User: The target is the transcriptional repressor TraM from Agrobacterium fabrum: MESEDATLTKKVELRPLVGLTRGLHPADLEKLTIDAIRAHRRLVEKADELFQALPESYKSGKEVGGPQHLCYIEASIEMHAQMSAVSTLISILGYIPNATVN

The starting antibody Fv, with its heavy chain (HC) and light chain (LC) each numbered sequentially, is: VH: QVQLQQSGPRLVRPSQTLSLTCAISGDKDKSPFIAWSWIRQSPSRGLEWLGRTYFRGSWQNDYAVSVKSRITVNPDTSRNQFTLQLNSVTPEDTALYYCARTRQVDWLSSGGFEYWGQGTLVTVSS VL: QSALTQPASVSGSPGQSITISCTGTSSDVSRYGLISWYQQHPDKAPKVLLYENSKRASGVSSRFSGSKSGNTASLTISGLQAEDQADYHCSSLTRDGVWVFGGGTKLTVL

Backbone model:
Amino acid sequence: MESEDATLTKKVELRPLVGLTRGLHPADLEKLTIDAIRAHRRLVEKADELFQALPESYKSGKEVGGPQHLCYIEASIEMHAQMSAVSTLISILGYIPNATVN
Amino acid sequence: QVQLQQSGPRLVRPSQTLSLTCAISGDKDKSPFIAWSWIRQSPSRGLEWLGRTYFRGSWQNDYAVSVKSRITVNPDTSRNQFTLQLNSVTPEDTALYYCARTRQVDWLSSGGFEYWGQGTLVTVSS
Amino acid sequence: QSALTQPASVSGSPGQSITISCTGTSSDVSRYGLISWYQQHPDKAPKVLLYENSKRASGVSSRFSGSKSGNTASLTISGLQAEDQADYHCSSLTRDGVWVFGGGTKLTVL
Repeated sequence: MESEDATLTKKVELRPLVGLTRGLHPADLEKLTIDAIRAHRRLVEKADELFQALPESYKSGKEVGGPQHLCYIEASIEMHAQMSAVSTLISILGYIPNATVN
Repeated sequence: QVQLQQSGPRLVRPSQTLSLTCAISGDKDKSPFIAWSWIRQSPSRGLEWLGRTYFRGSWQNDYAVSVKSRITVNPDTSRNQFTLQLNSVTPEDTALYYCARTRQVDWLSSGGFEYWGQGTLVTVSS
Repeated sequence: QSALTQPASVSGSPGQSITISCTGTSSDVSRYGLISWYQQHPDKAPKVLLYENSKRASGVSSRFSGSKSGNTASLTISGLQAEDQADYHCSSLTRDGVWVFGGGTKLTVL
């Protein structure tokens, strides 16, 4: 029979986080998860702002490339990577913690 | 203020294709987090999300498993509208159909469906 | 099986507070995202009241509040008024990117 830890590792996006957080007090794990959620929200705001600053031809996909477009793409990559971490931490924690405080 | 105006036929025969259009007015923003959805409502199933279209570098689509083999949602940016096509309809597809807009970043960040069309009651019968 | 379970009906008198529940039925408690709530009057489209469990949509009265504890979200309507008589729906965006709706709750104001 597989352990709960081994089963969870097979189901999450960022598998090393299962081992990294092993043995943490529940309050510490919850804090890490809340902090990760808040960081993701800031990355969403940054990506949205950079997209809105693009010329209309970039927003519609008629033009691509160049420094401003890459800046937006990089922010979007960071946002998606952070969401993978958030999703993994929520799976480890077992519930979605209250992170509504701004 | 965003407004969604629906159009399309109200009676469709079984095995035919149901086609609806949702015209968008008042929406000047092209956020990558805006998604355009079709939702239907029937007494037996309540509200049921069918699918969406959204732009993230290119137009993307997601569909509910229950209709995935039969549905297409298409944007029409030149007319500022999007459409629903549901193929091979049966009487079980009889419902009140809505188009709706949401700001949807991910499964933890969504404003819900803030804008809805007026609804189109579509009857599928012979 | 409905993914989100709501009571079929609730009732209250003007001035009272009422609560409508929305309970997820998945064994994976982290599958469901945050809850949004909609009010629907007869022959009208739904109107969003709350999103992300407790955030009020623009223009929505503070008489509407929301919370979530465990796998159950709650919509509370305080100072009940005749115009609150409507159907109420909960909804969640799942981890798989699918929107699910509860079966709806008919609120009667007596």

All structures and binding effects here are computed by a model rather than measured. What does HC F55Y do?

Model: HC F55, in CDR-H2, rests against target S60. The mutant probably has lower predicted affinity, so the parent sequence stays. Tyrosine finds no steady contact, which suggests that its added hydroxyl is awkward to accommodate here.

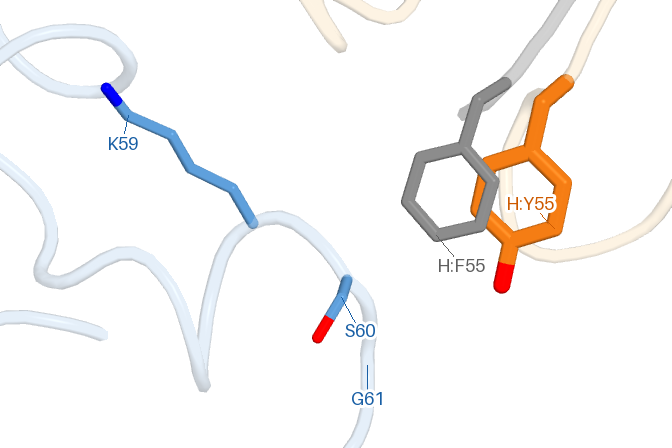
HC F55Y near target K59, S60 and G61, with the old side chain gray, the new one orange and target residues blue. Each close-up shows one of several predicted models, with close polar atoms joined by dashes; the discussion ignores those that don't recur across predictions.

User: What about HC L108K?

Model: HC L108, in CDR-H3, lies against target M83, I90 and I96. Lysine is predicted to be severely damaging and is dropped. No reliable bound structure emerges, but the likely cost is burying a charge in a hydrophobic patch.

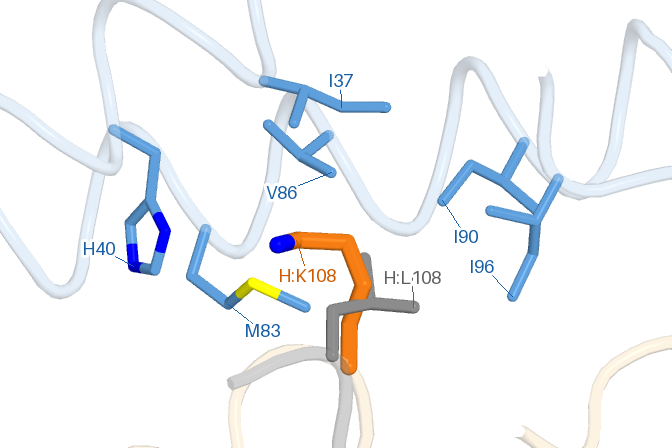
HC L108K with target I37, H40, M83, V86, I90 and I96.

User: And HC F55L together with LC I35V/S54D?

Model: HC F55 contacts target S60, while neither LC residue has a steady target partner. The combination probably scores below the parent sequence and is not kept. HC L55 only grazes target K59, and LC D54 grazes target T100. Losing the aromatic ring may matter, but the replacements cannot be judged separately.

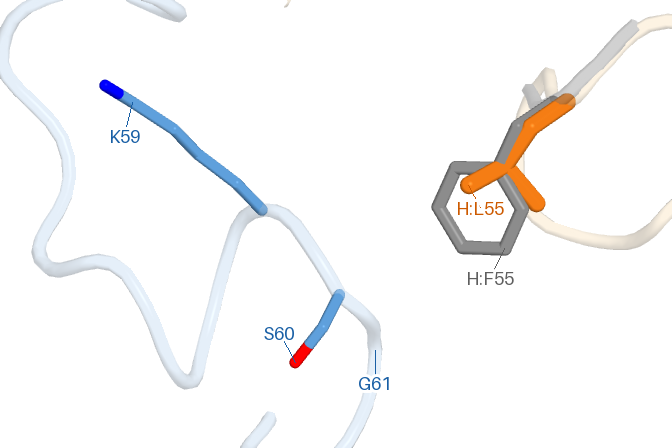
HC F55L with target K59, S60 and G61.

User: How does HC K30R fare?

Model: HC K30, in CDR-H1, forms a salt bridge with target E56. Predicted affinity is essentially unchanged, and lysine stays. Arginine makes the same bridge, so either positive side chain seems to serve.

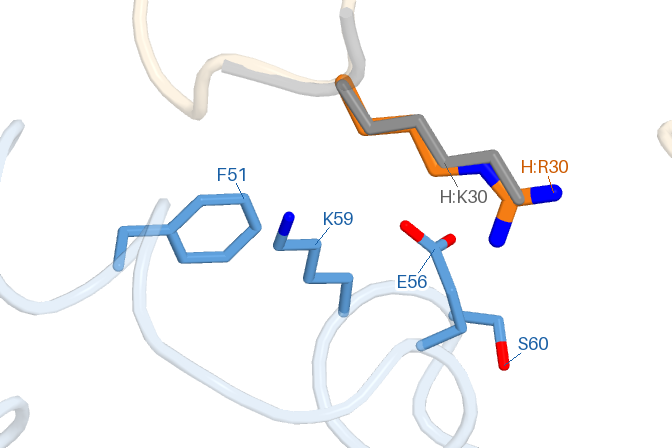
HC K30R with target F51, E56, K59 and S60.

User: What happens with HC L108I?

Model: The leucine sits on target M83, I90 and I96. Predicted affinity rises, and this mutant becomes the parent sequence. Isoleucine keeps target M83 and reaches target I37. It is similarly hydrophobic but branches closer to the backbone, a shape that may fit better in this setting.

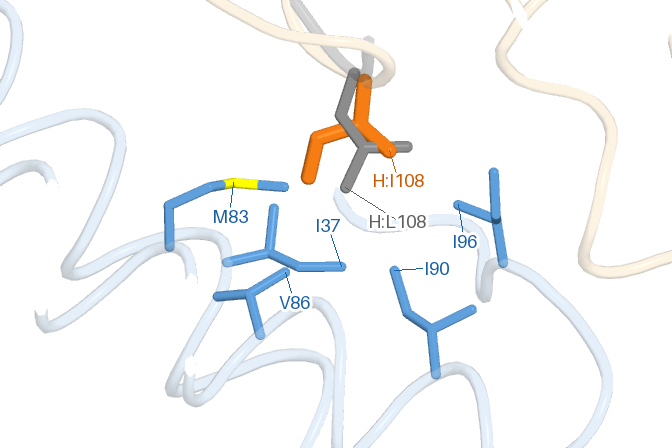
HC L108I with target I37, M83, V86, I90 and I96.

User: And LC V29A?

Model: LC V29, in CDR-L1, makes no consistent contact with the target. The replacement is predicted to be advantageous and is carried forward. Alanine only brushes target G94 and Y95, too little to explain the gain, though a smaller side chain might let the loop settle differently.

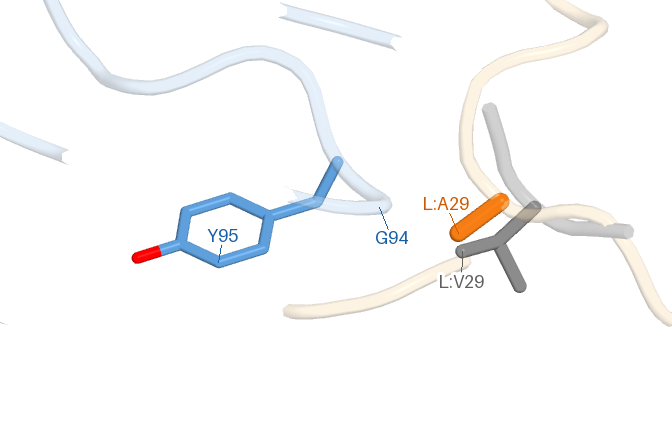
LC V29A with target G94 and Y95.

User: What does HC I108L do in this background?

Model: HC I108 now touches target I37, M83, I90 and I96. Predicted affinity falls, so isoleucine stays. Leucine gains a backbone hydrogen bond to target R41 but keeps only M83 from that patch, and the salt bridge between HC R103 and target D48 disappears. The loop apparently sits less well.

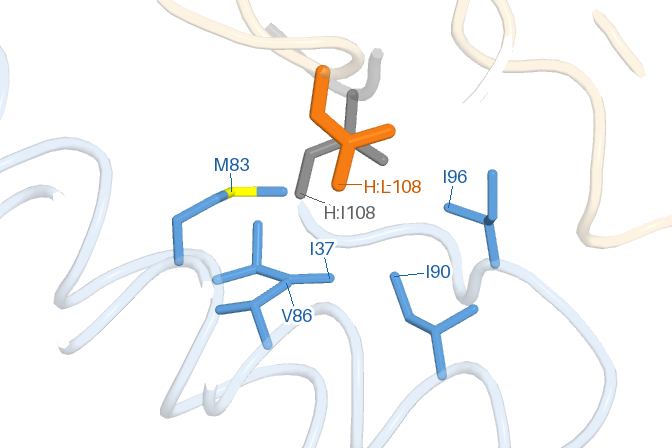
HC I108L with target I37, M83, V86, I90 and I96.

User: How about HC S31N/D106M/I108L?

Model: HC S31 hydrogen bonds to target D48, HC D106 hydrogen bonds to target H40 and touches M83, and HC I108 occupies the hydrophobic patch. This mutant is predicted to destabilize the complex greatly and is discarded. Its placement is too uncertain to read contacts from. Disturbing polar and hydrophobic anchors together may be responsible, but no single replacement can be blamed.

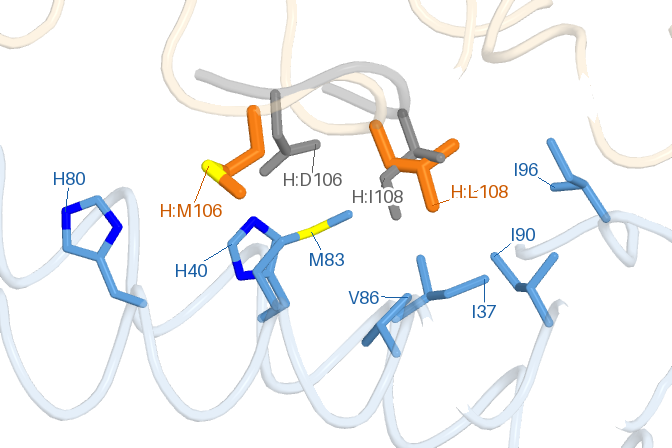
HC I108L and D106M with target I37, H40, H80, M83, I90 and I96.

User: What about HC R56E/S109I with LC G33M?

Model: The old residues make only glancing contacts: HC R56 with target H80, HC S109 with target H40, and LC G33 with target I96. The mutant scores above the parent sequence and takes its place. HC E56 hydrogen bonds to target H80, HC I109 lies against target H40 and R41, and LC M33 still only skims target I96. Nearby, LC R31 bonds to the backbone of target G94 and LC Y32 meets target I90, while HC I108 loses target I37. The firmer contacts plausibly help, though this mutant alone cannot apportion the credit.

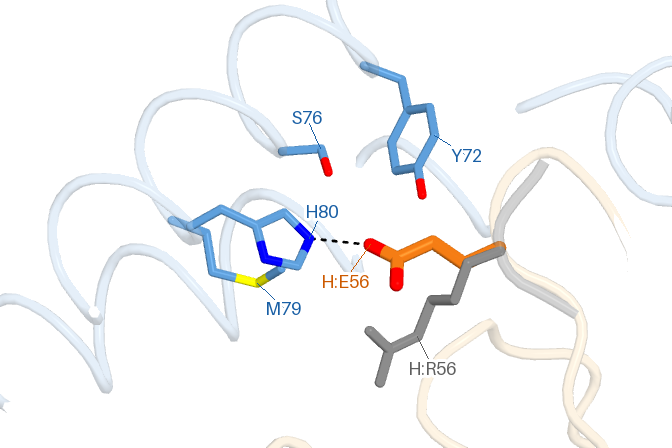
HC R56E with target Y72, S76, M79 and H80.

User: What does HC D106Y do?

Model: The aspartate hydrogen bonds to target H40 and rests on M83. Tyrosine is predicted to be tolerated, without a gain, and is not adopted. It keeps target M83 and turns to target H80, touching it and forming a hydrogen bond. One histidine partner may simply substitute for the other.

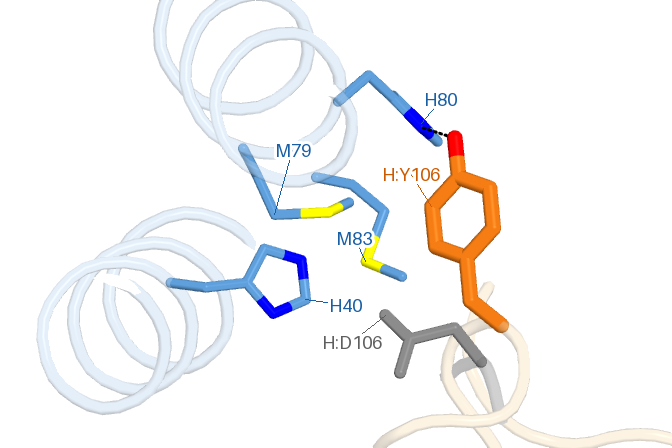
HC D106Y with target H40, M79, H80 and M83.

User: And HC D106N?

Model: The starting point is again aspartate against target H40 and M83. The mutant scores about level with the parent sequence, which stays. Asparagine preserves both the hydrogen bond and the packing, suggesting that the negative charge is dispensable.

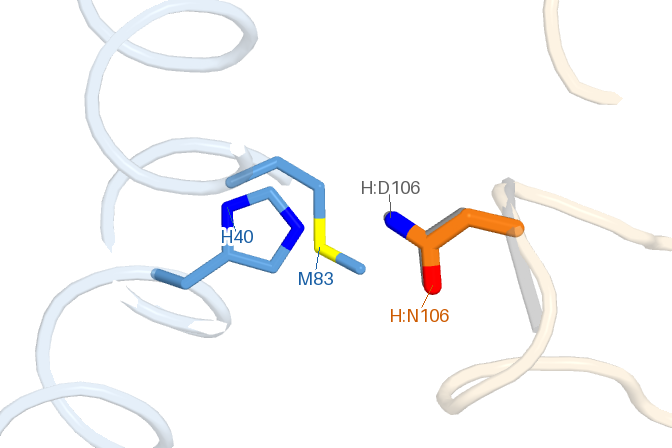
HC D106N with target H40 and M83.

User: How does HC P32Q/F55P/I109F fare?

Model: HC P32 touches target F51, HC F55 touches target S60, and HC I109 touches target H40 and R41. Predicted affinity hardly moves, and the set is not kept. HC Q32 retains target F51 and adds a hydrogen bond to target Y72 and a backbone one to D48. HC P55 also meets target F51, while HC F109 covers target R41 and V44. However, HC K30 loses its salt bridge and backbone hydrogen bond, so gains and losses may cancel.

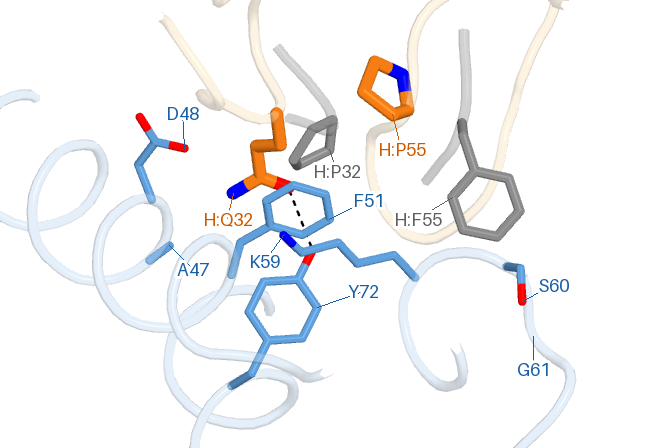
HC P32Q and F55P with target D48, F51, S60, Y72 and their neighbors.

User: What happens with LC M33G?

Model: LC M33 has only marginal contact with target I96. The reversion is predicted to be neutral, and methionine stays. Glycine makes equally little contact. This suggests that the earlier gain comes from HC R56E/S109I rather than from LC G33M.

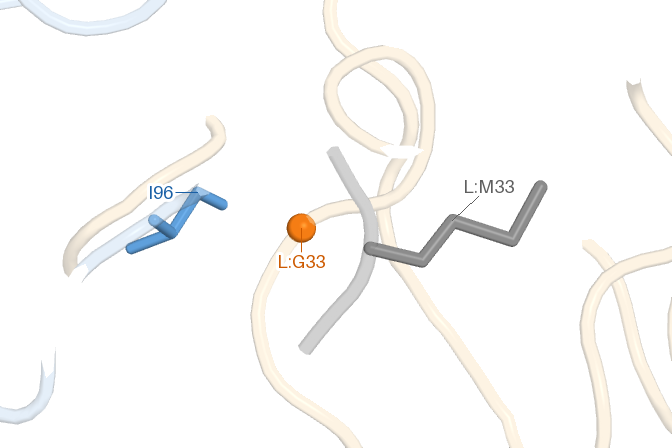
LC M33G with target I96.

User: And LC K55Q?

Model: LC K55, in CDR-L2, sits close to target R41, another positive charge. Predicted affinity is about the same, so the parent sequence stands. Glutamine removes that pairing and brushes target T100, but the bridge from HC R103 to target D48 is lost. Either the repulsion costs little or its relief is offset.

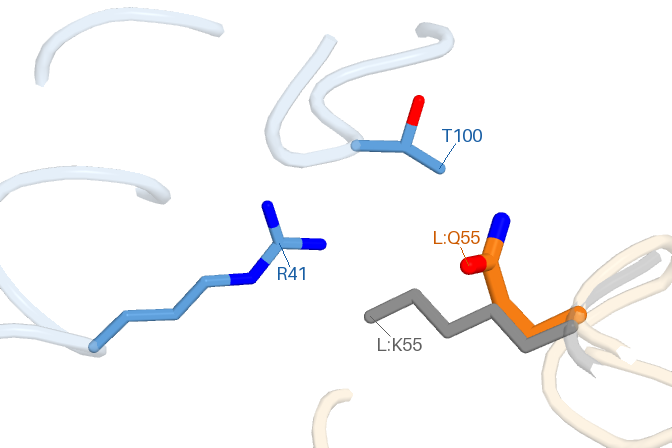
LC K55Q with target R41 and T100.

User: What about HC I109T?

Model: HC I109, in CDR-H3, leans on target H40 and R41. Predicted affinity is far lower, and isoleucine is retained. Threonine hydrogen bonds to target H40 and touches V44, but HC W107 loses target S87 and I96, and HC I108 loses target I90. A larger hydrophobic side chain here seems to keep the neighboring loop residues seated, which a new hydrogen bond does not make up for.

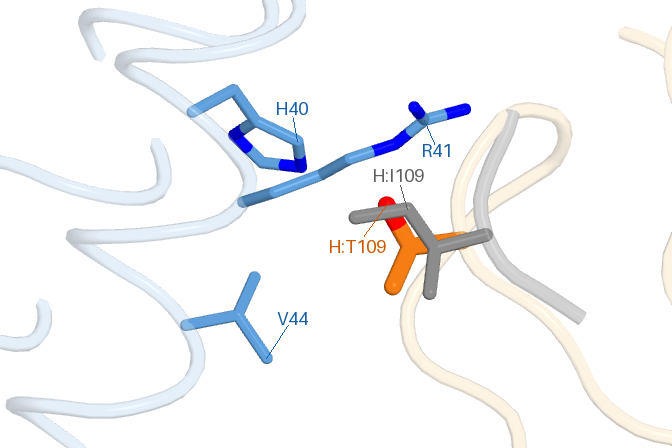
HC I109T with target H40, R41 and V44.

User: How does HC I108L fare in the current parent sequence?

Model: HC I108 here contacts target M83, I90 and I96. Leucine is predicted to be tolerated, with no advantage, so isoleucine stays. Leucine reaches the same residues. Isoleucine's earlier edge thus appears to depend on its surroundings, perhaps on reaching target I37, which it no longer does.

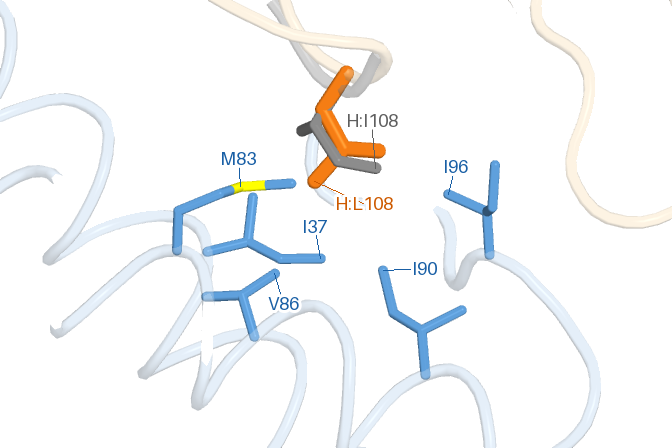
HC I108L beside target I37, M83, V86, I90 and I96.

User: Which design is best overall?

Model: It carries HC R56E/L108I/S109I and LC V29A/G33M. Its predicted affinity is far higher than that of the starting design, and its interface is modelled with confidence. The sequence is: VH: QVQLQQSGPRLVRPSQTLSLTCAISGDKDKSPFIAWSWIRQSPSRGLEWLGRTYFEGSWQNDYAVSVKSRITVNPDTSRNQFTLQLNSVTPEDTALYYCARTRQVDWIISGGFEYWGQGTLVTVSS VL: QSALTQPASVSGSPGQSITISCTGTSSDASRYMLISWYQQHPDKAPKVLLYENSKRASGVSSRFSGSKSGNTASLTISGLQAEDQADYHCSSLTRDGVWVFGGGTKLTVL

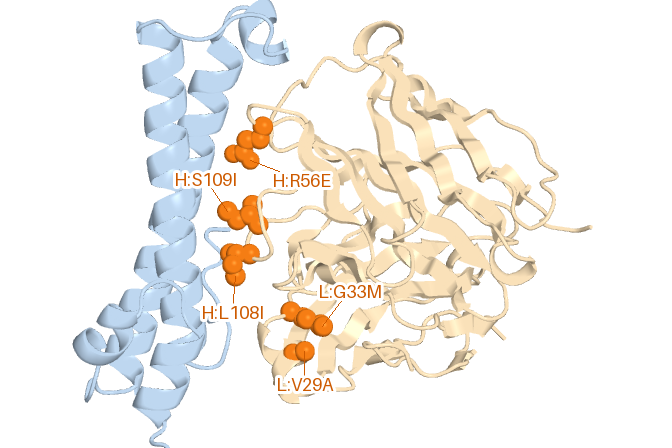
The whole final complex, with the target pale blue, the binder pale orange and side chains that differ from the start as orange spheres.

User: What does this target want from a binder?

Model: The predictions favor a hydrophobic CDR-H3, with HC W107 and I108 covering target M83, I90 and I96, and HC I109 against target H40 and R41. At HC 108, isoleucine matches or beats leucine. HC 109 appears to need nonpolar bulk, with phenylalanine tolerated in one combination. HC W107, like HC F33 and V105 on target V44, is never varied, so its role is inferred from contacts alone.

Around this core, the favored design pairs HC K30 with target E56, HC R103 with target D48, HC E56 with target H80, LC E52 with target R41, and LC R95 with target S87 and S91. HC 30 accepts lysine or arginine, and HC 106 accepts aspartate, asparagine or tyrosine, each hydrogen bonding to a target histidine. Alanine is preferred to valine at LC 29, and phenylalanine probably to tyrosine at HC 55. Above all, the predictions argue against a charged residue such as lysine at HC 108 and a small polar one such as threonine at HC 109.